# Side-chain requirements of a minibinder against a phage tail assembly chaperone

A binder to this site on the phage XkdN-like tail assembly chaperone protein (TAC) must cover exposed leucine and aromatic side chains that lie among acidic and basic residues. The chemical problem is to bury the nonpolar surface without stripping water from charges that then find no partner. All structures and binding outcomes here are computational estimates, with no measurement behind them.

Target sequence: MTTLLNRDQILAVDDSTWEDVEVPEWGGTVRVKGMSGTERDKFEAGSLKGKGKNRDVNLANLRARLVAASVVDEHGQPVFRPYDVEALGRKSAAALGRVYDVAQRLAGLTDEDVDELTEDFPDDPSEPSTSA

Starting binder sequence: SAEEKINILSAFLEHARKIRRQVEAESPKGARILAEIERVLEEYRRRVARGEGIDVARLRKLLKEAADELKKTGHDEQAAVLKFMAYLARKLQ

In silico complex, binder last:
């Protein structure tokens, strides 16, 4: 028997998430915070519209941009400012990628947010698909 | 709006072309998927310009497949971009 949450219970609970990521290349650990729905919407809007009259999809330094938006200190406050994105993009690709993978998962930017409407059944007919 | 969708599709096309050029020597399979993505994006841009619908789920599937292939060949930034494009493609509906 499942009891449904009410308004007050939902709004009172702190549902923020975070995960600490070891980054030996940087000599320590960084904390990656998940995005609220509002934060994710803002990141999407900044990526879709670009600046001013030049409406473009801004995919430059994608990993660095998400990492800069997601890394926080122990009080949950941003460690990076937007002007740090270019410098972050110059860091180790392996280090940046590891932090990015956690950030995109916690932000809900994964395929798991999408049910596949149709699976493509015709794989190579000489190699049968098994299971799942 | 149709104009916004065309702008997004055009930007996706520009990025897909750039990625294909970056990876084609090392990932010919990924480049082939990207070439198909480019053809699909060109067709969908024409459809939107004519007020016609597009198959967003198909576009997202192709982007995901290209991203998976590029990750196998060590092109992690390009794969991340393609996966994010797949995510953003929901805005085309």
């Amino acid at each position: 028997m499942t009891t449904l949450l009410n308004r007050d219970q939902i709004l009172a609970v702190d549902d923020s998430t975070w995960e600490d990521v070891e980054v030996p290349e940087w000599g320590g650990t960084v904390r990656v915070k998940g995005m609220s729905g509002t934060e994710r919407d803002k990141f999407e809007a900044g990526s879709l519209k670009g600046k001013g009259k030049n409406r473009d999809v801004n995919l430059a330094n994608l990993r660095a941009r998400l990492v800069a938006a997601s890394v926080v200190d122990e009080h949950g406050q941003p460690v990076f400012r937007p002007y740090d994105v270019e410098a972050l993009g110059r860091k180790s690709a392996a280090a940046l990628g590891r932090v990015y993978d956690v950030a995109q998962r916690l932000a809900g930017l994964t395929d798991e947010d999408v049910d596949e409407l149709t699976e493509d059944f015709p794989d190579d007919p000489s190699e049968p698909s098994t299971s799942a | 709006s149709a104009e916004e969708k065309i702008n997004i599709l055009s930007a996706f096309l520009e990025h897909a072309r750039k990625i294909r050029r970056q990876v084609e020597a090392e990932s010919p399979k990924g480049a082939r998927i990207l070439a198909e993505i480019e053809r699909v994006l060109e067709e969908y841009r024409r459809r939107v310009a004519r007020g016609e619908g597009i198959d967003v789920a198909r576009l997202r599937k192709l982007l995901k497949e290209a991203a998976d292939e590029l990750k196998k060949t060590g092109h992690d930034e390009q794969a991340a971009v393609l996966k994010f494009m797949a995510y953003l493609a929901r805005k085309l509906q």

The 93-residue minibinder meets the target mainly through helices 1 and 4. Each round introduces mutations into the baseline, the best binder so far.

## 1. Glu14Gly/Glu77Val

Glu14Gly/Glu77Val is predicted to weaken binding. In helix 1, glycine removes a like charge near target Asp56. In helix 4, valine gives up a salt bridge to target Arg63 and a hydrogen bond to the backbone of target Leu62. The binder shifts, and its Val81 leaves Leu62. These losses may outweigh the relieved repulsion, although glycine could also destabilize its helix.

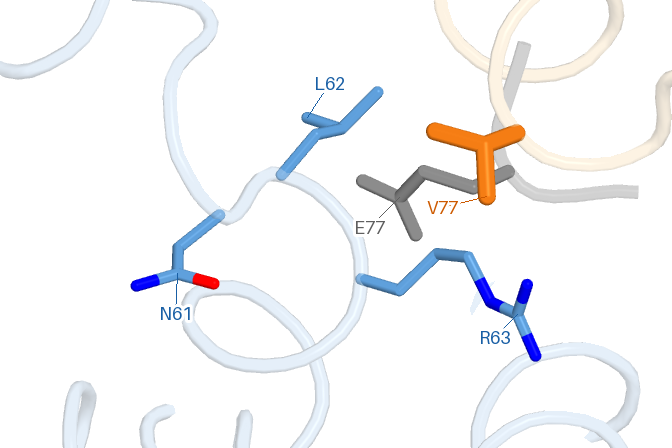
Glu77Val near target Asn61, Leu62 and Arg63, with the old side chain gray, the new one orange and target residues blue. Throughout, dashed lines are the polar contacts of just the one model drawn; the text follows the consensus of the predictions, so the two can differ.

## 2. Ala11Val/His15Arg

Ala11Val/His15Arg, both in helix 1, strengthens predicted binding and becomes the baseline. Arginine trades histidine's hydrogen bond to the target Val57 backbone for a salt bridge with target Asp56, while still resting against Leu59. Binder position 11 moves from target Val57 to Arg55, and binder Glu14 no longer lies close to Asp56. Better charge pairing is a plausible cause, but neither mutation is tested alone.

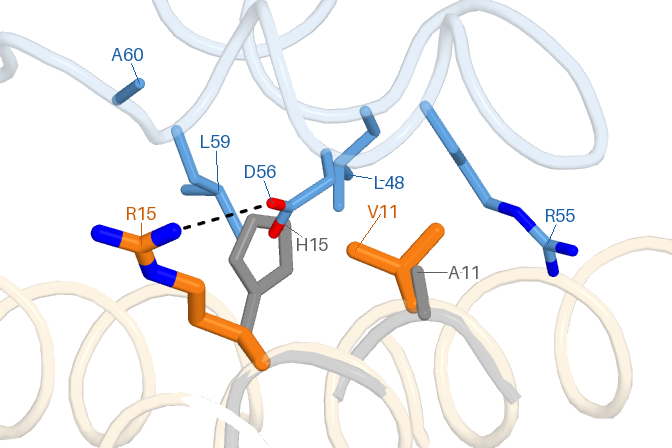
His15Arg and Ala11Val near target Arg55, Asp56 and Leu59, with the old binder superposed on the new pose.

## 3. Lys18Phe/Leu88Phe

With Lys18Phe/Leu88Phe, predicted binding weakens sharply. In the baseline, Lys18 of helix 1 pairs with target Asp56, and Leu88 of helix 4 lies against target Glu44 and Leu48. The variant cannot be placed reliably, so lost charge pairing and crowding by a rigid ring remain only possible explanations.

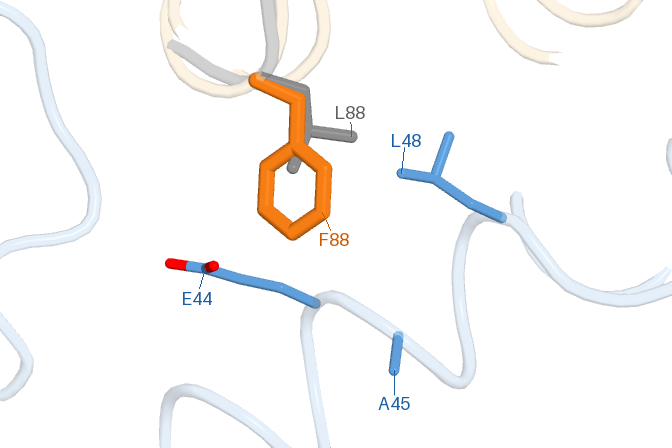
Leu88Phe near target Glu44, Ala45 and Leu48, with the variant superposed on the earlier pose.

## 4. Arg90Lys

Arg90Lys is predicted to weaken binding greatly. Arg90, in helix 4, forms a salt bridge with target Asp111, whereas the lysine variant yields no dependable binding geometry. Because the charge is conserved, the result suggests a role for arginine's reach or its broad, hydrogen-bonding guanidinium group.

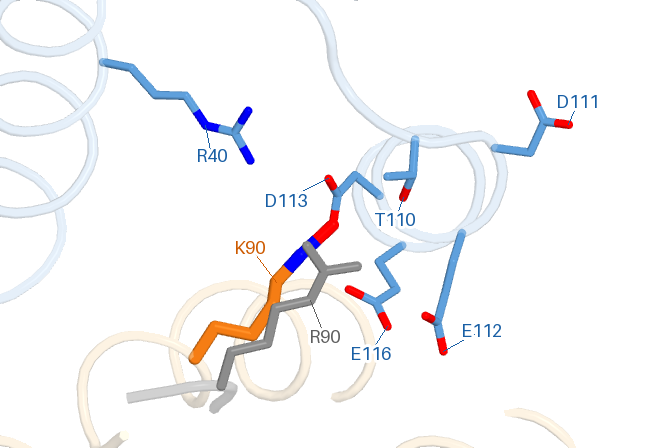
Arg90Lys near target Arg40, Asp111 and Glu112.

## 5. Val11Gln/Tyr87Phe

Val11Gln/Tyr87Phe causes a large drop in predicted binding. Glutamine hydrogen-bonds to the target backbone at Arg55 and Val57, but phenylalanine in helix 4 lacks the hydroxyl that bonded to target Glu44. The binder repositions, gaining contacts early in helix 1 while its Phe84 loses target Leu109. The new polar contacts apparently fail to offset the losses along helix 4.

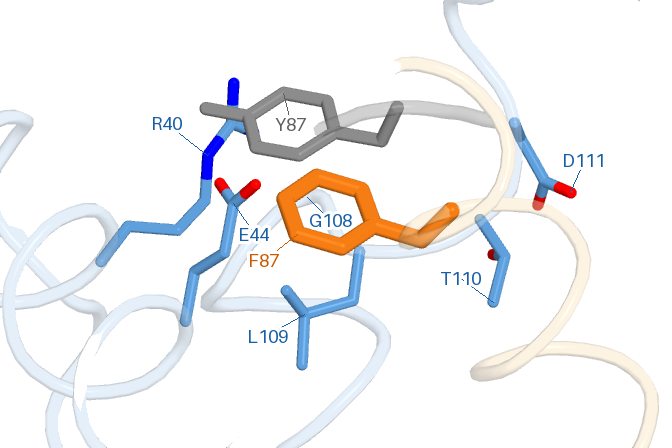
Tyr87Phe near target Arg40, Glu44 and Leu109.

## 6. Asp76Ser

Asp76Ser weakens modelled binding. Either side chain at this helix 4 position only grazes target Arg63, although binder Lys91, farther along the helix, loses contact with target Leu48. The local contacts do not explain the result.

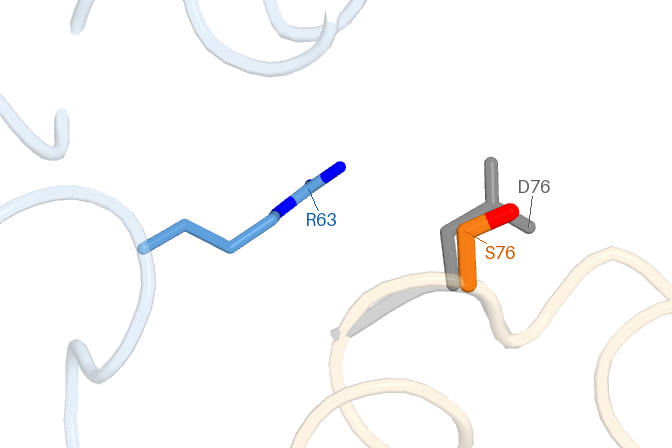
Asp76Ser near target Arg63, with the old binder superposed on the new pose.

## 7. Arg15His/Leu88Tyr

Binding is predicted to be much weaker with Arg15His/Leu88Tyr. Histidine replaces the salt bridge to target Asp56 with a backbone hydrogen bond, and binder Glu14 again approaches that acid. Tyrosine keeps leucine's partners, but binder Phe84 and Lys91 lose target Leu109 and Leu48, respectively. Both a mostly neutral histidine and added bulk in helix 4 could contribute.

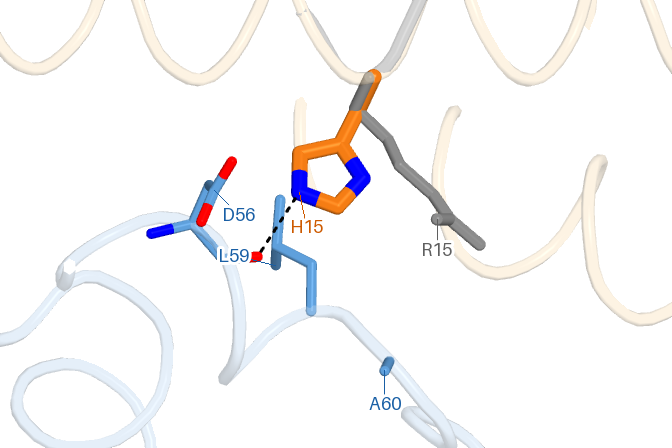
Arg15His near target Asp56, Leu59 and Ala60, with the old binder superposed on the new pose.

## 8. Glu77Gln/Phe84Trp

Glu77Gln/Phe84Trp is expected to weaken binding. Glutamine loses the salt bridge to target Arg63 and bonds to the target backbone at Ala60 instead of Leu62. Tryptophan, midway along helix 4, gains a hydrogen bond to target Ser47 but leaves Leu59 and Leu109. The binder shifts and its Arg60 parts from target Asp111, perhaps because the larger ring fits the nonpolar patch differently.

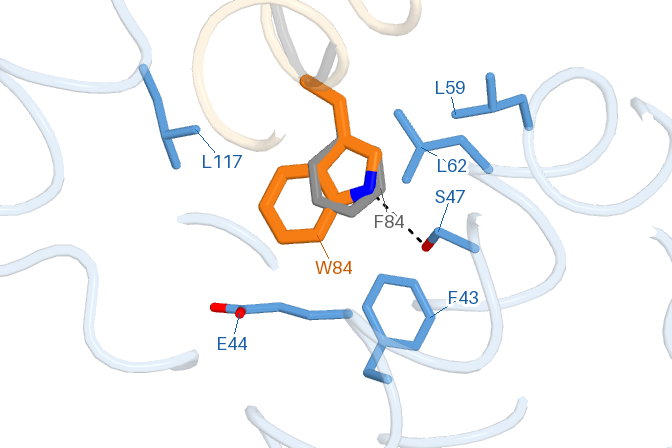
Phe84Trp near target Phe43, Ser47, Leu59 and Leu62, with the old binder superposed on the new pose.

## 9. Glu77Ala

Glu77Ala alone is predicted to weaken binding severely. A methyl group cannot reproduce glutamate's bonds to target Arg63 and the Leu62 backbone, and no trustworthy complex emerges. Glu77 therefore appears to anchor this baseline. The milder losses with valine and glutamine may reflect their greater size or their accompanying mutations.

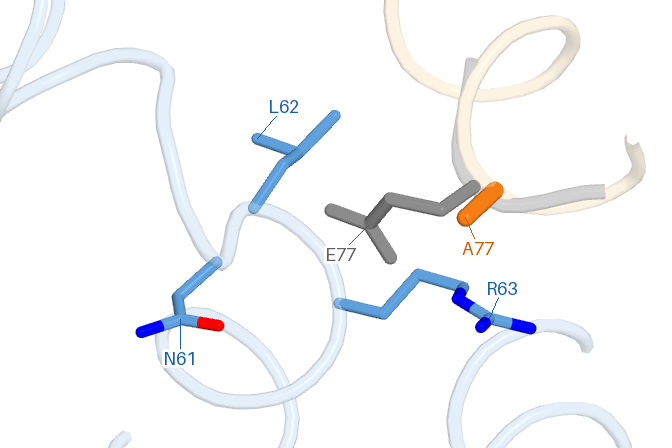
Glu77Ala near target Asn61, Leu62 and Arg63, with the variant superposed on the earlier pose.

## 10. Val11Ile/Lys91Tyr

Val11Ile/Lys91Tyr is predicted to strengthen binding, and both mutations are carried forward. Isoleucine retains target Arg55 and also reaches Leu48, Asp56 and Leu59, while binder Phe12 settles against Leu59. Near the end of helix 4, tyrosine replaces a salt bridge to target Glu44 with a hydrogen bond. Binder Glu77 loses its bond to the target backbone. Fuller packing along helix 1 may explain the gain, though tyrosine's share is unresolved.

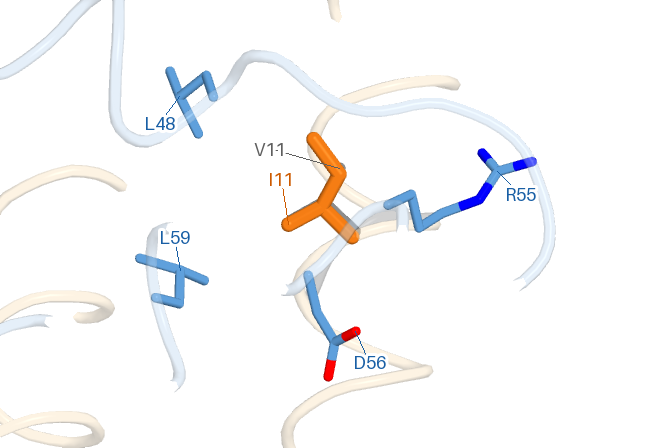
Val11Ile near target Leu48, Arg55, Asp56 and Leu59.

## 11. Ile8Thr/Arg60Asn

Ile8Thr/Arg60Asn leaves predicted binding essentially unchanged, and the baseline stands. Threonine in helix 1 touches target Leu48, as isoleucine does. Asparagine in helix 3 gives up the salt bridge to target Asp111, suggesting that this pairing with a target loop is dispensable.

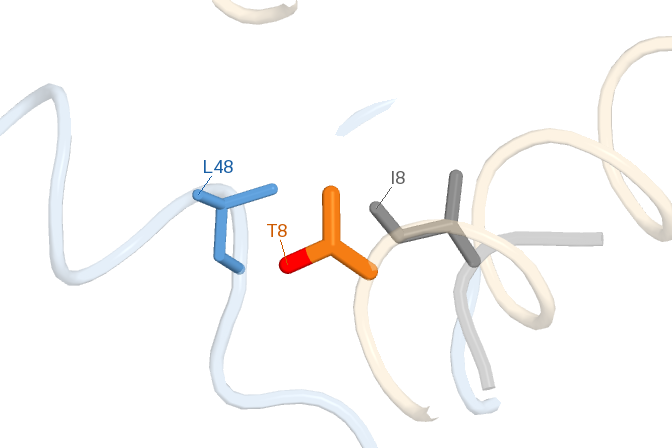
Ile8Thr beside target Leu48.

## 12. Lys18Asp/Arg90His

Lys18Asp/Arg90His greatly weakens computed binding. Aspartate loses lysine's salt bridge to target Asp56, and binder Ile11, Phe12 and Glu14 also shed contacts. Binder position 90 only brushes target Glu44 before and after. Charge reversal plausibly loosens helix 1, but round 4 cautions against assuming that replacing Arg90 is harmless.

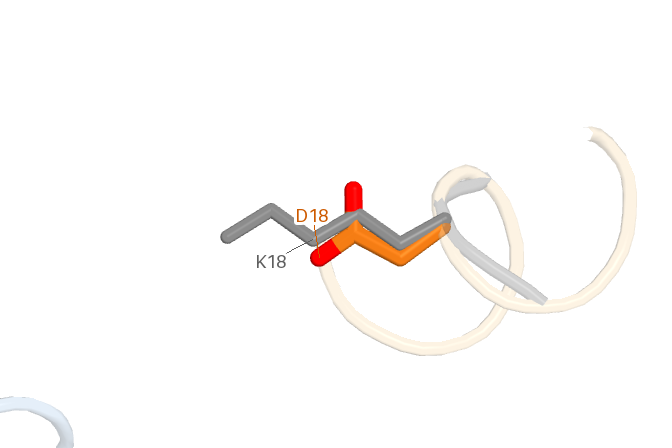
Lys18Asp with the old binder superposed on the new pose and no target residue near enough to draw.

## 13. Ala80Asp

Ala80Asp strengthens predicted binding and joins the baseline. Alanine at this helix 4 position sits against target Arg63 and Tyr100. Aspartate keeps the tyrosine contact and forms a salt bridge with the arginine, while binder Tyr91 gains contact with target Leu48. The benefit belongs to this single mutation, whose new ion pair seems to outweigh repulsion from nearby target Asp101.

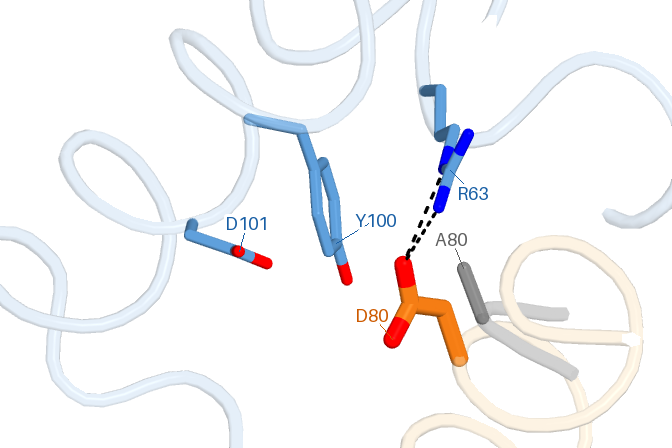
Ala80Asp near target Arg63, Tyr100 and Asp101.

## 14. Glu65Ser/Lys83Arg

Predicted binding holds about level with Glu65Ser/Lys83Arg, which is not retained. Serine in helix 3 skims target Thr118 and Glu119, where glutamate had no lasting contact. Arginine in helix 4 loses lysine's salt bridge to target Glu112, and binder Tyr87 leaves target Thr110. These contacts apparently contribute little.

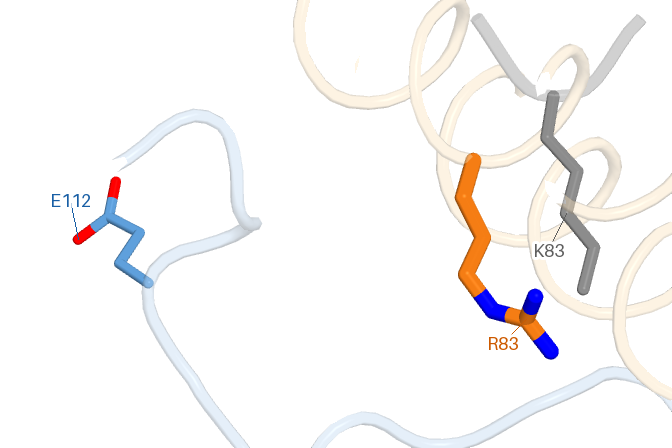
Lys83Arg near target Glu112.

## 15. Ile11Met/Lys61Arg

Ile11Met/Lys61Arg makes no appreciable difference to modelled binding, so the baseline is kept. Methionine covers the same target residues as isoleucine, consistent with tolerance for either nonpolar shape, and position 61 in helix 3 stays out of the interface. New polar contacts from binder Asn7 and Glu14 to target Arg55 bring no evident advantage.

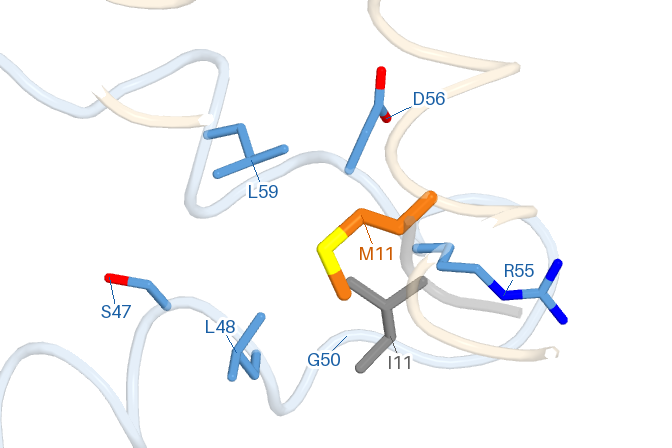
Ile11Met near target Leu48, Arg55, Asp56 and Leu59.

## 16. Arg15His/Leu88Gln

Arg15His/Leu88Gln is predicted to weaken binding substantially. Histidine bonds to the backbone of target Arg55, but binder positions 15 and 18 both lose their salt bridges to target Asp56. Glutamine leaves target Glu44 and sets a polar side chain against Leu48. As in round 7, lost charge pairing is a likely factor that cannot be separated from the replacement of binder Leu88.

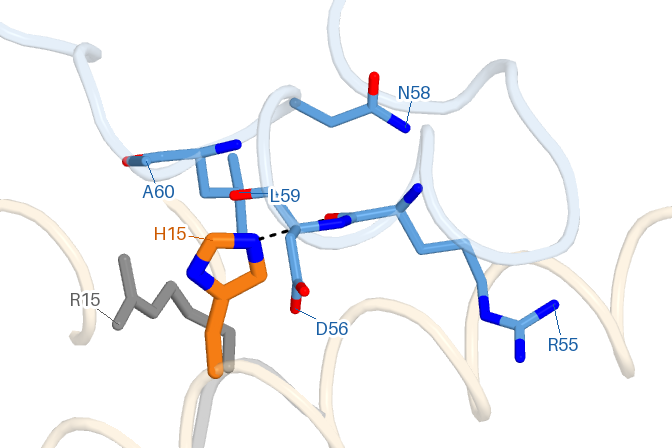
Arg15His near target Arg55, Asp56, Leu59 and Ala60.

## 17. Glu14Lys/Arg15Tyr

For Glu14Lys/Arg15Tyr, expected binding is far weaker. Lysine turns a repulsion with target Asp56 into a salt bridge, while tyrosine exchanges arginine's bridge for hydrogen bonds to the target backbone at Asp56 and Ala60. The binder moves, and its Ser10, Phe12 and Lys18 lose packing. A positive charge at position 14 thus seems unable to stand in for Arg15.

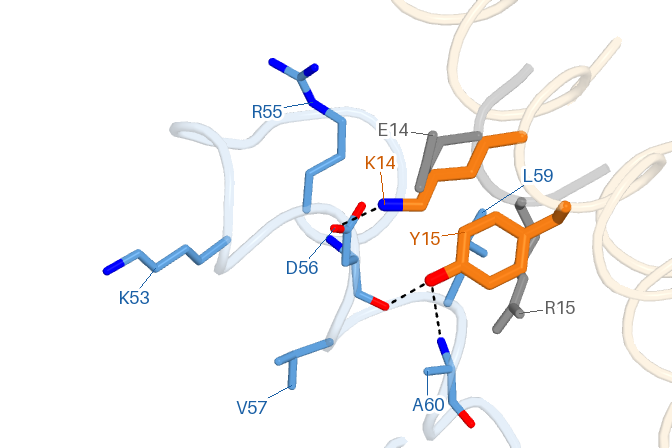
Arg15Tyr and Glu14Lys near target Arg55, Asp56, Leu59 and Ala60.

## 18. Glu65Pro

Glu65Pro has little effect on predicted binding and is not adopted. Neither residue at this helix 3 position engages the target consistently, although binder Asn7 gains a hydrogen bond to target Arg55. Proline usually disrupts helices, so this tolerance need not extend to folding stability.

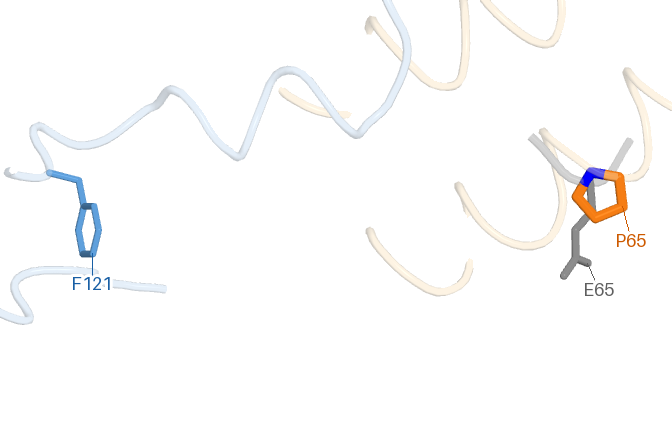
Glu65Pro near target Phe121.

## 19. Lys29Gln/Tyr91Phe

With Lys29Gln/Tyr91Phe, computed binding stays much the same, and the baseline remains. Position 29 in helix 2 has no stable target partner in either form. Phenylalanine still lies against target Glu44 but loses the hydrogen bond to it and the contact with target Leu48, suggesting that the Tyr91 hydroxyl is optional.

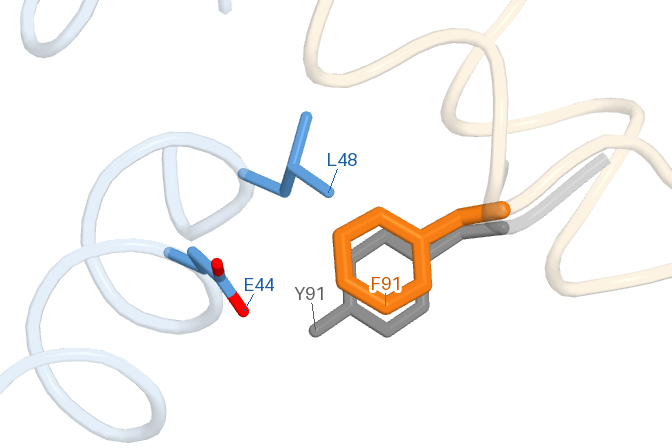
Tyr91Phe near target Glu44 and Leu48.

## Final design and what the target favors

The best design carries Ala11Ile/His15Arg/Ala80Asp/Lys91Tyr, accumulated in rounds 2, 10 and 13. It is predicted to bind much more strongly than the starting binder, with a confidently modelled interface.

Final binder sequence: SAEEKINILSIFLERARKIRRQVEAESPKGARILAEIERVLEEYRRRVARGEGIDVARLRKLLKEAADELKKTGHDEQADVLKFMAYLARYLQ

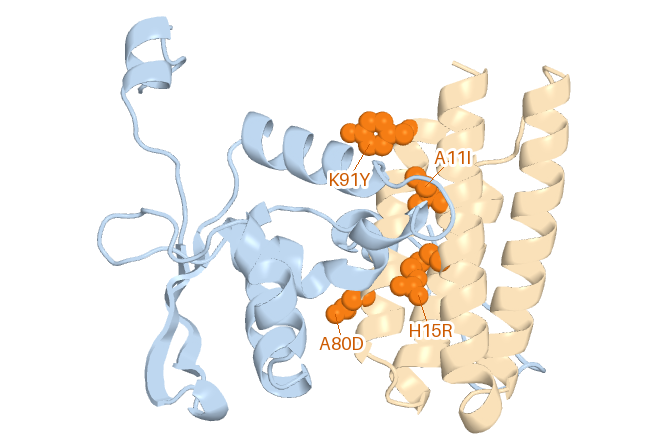
The final complex, with the target pale blue, the binder pale orange and side chains that differ from the start shown as orange spheres.

The predictions favor a nonpolar center flanked by matched charges. Binder Val81, Phe84, Met85 and Leu88 in helix 4 cover the target surface formed by Phe43, Leu48, Leu59, Leu62 and Leu109. Helix 1 extends this cover with Phe12 and a sizeable nonpolar residue, isoleucine or methionine, at position 11.

Around that center, target Asp56 is best matched by binder Arg15 and Lys18, although neither is tested in isolation. Target Arg63 favors acids at binder positions 77 and 80, with Asp80 supplying the salt bridge in the final model and Glu77 lying alongside. Target Glu44 is met by binder Tyr87, Arg90 and an aromatic ring at position 91.

The clearest binder mutations to avoid are Glu77Ala and Arg90Lys, followed by Asp76Ser, since each weakens predicted binding alone. Paired mutations also argue, less directly, against removing the positive charges at 15 and 18, enlarging 84 or 88, placing glutamine at 11 or 88, and deleting the Tyr87 hydroxyl. In these models, new hydrogen bonds to the target backbone do not compensate for disrupted central packing or lost charge pairing at target Asp56 and Arg63.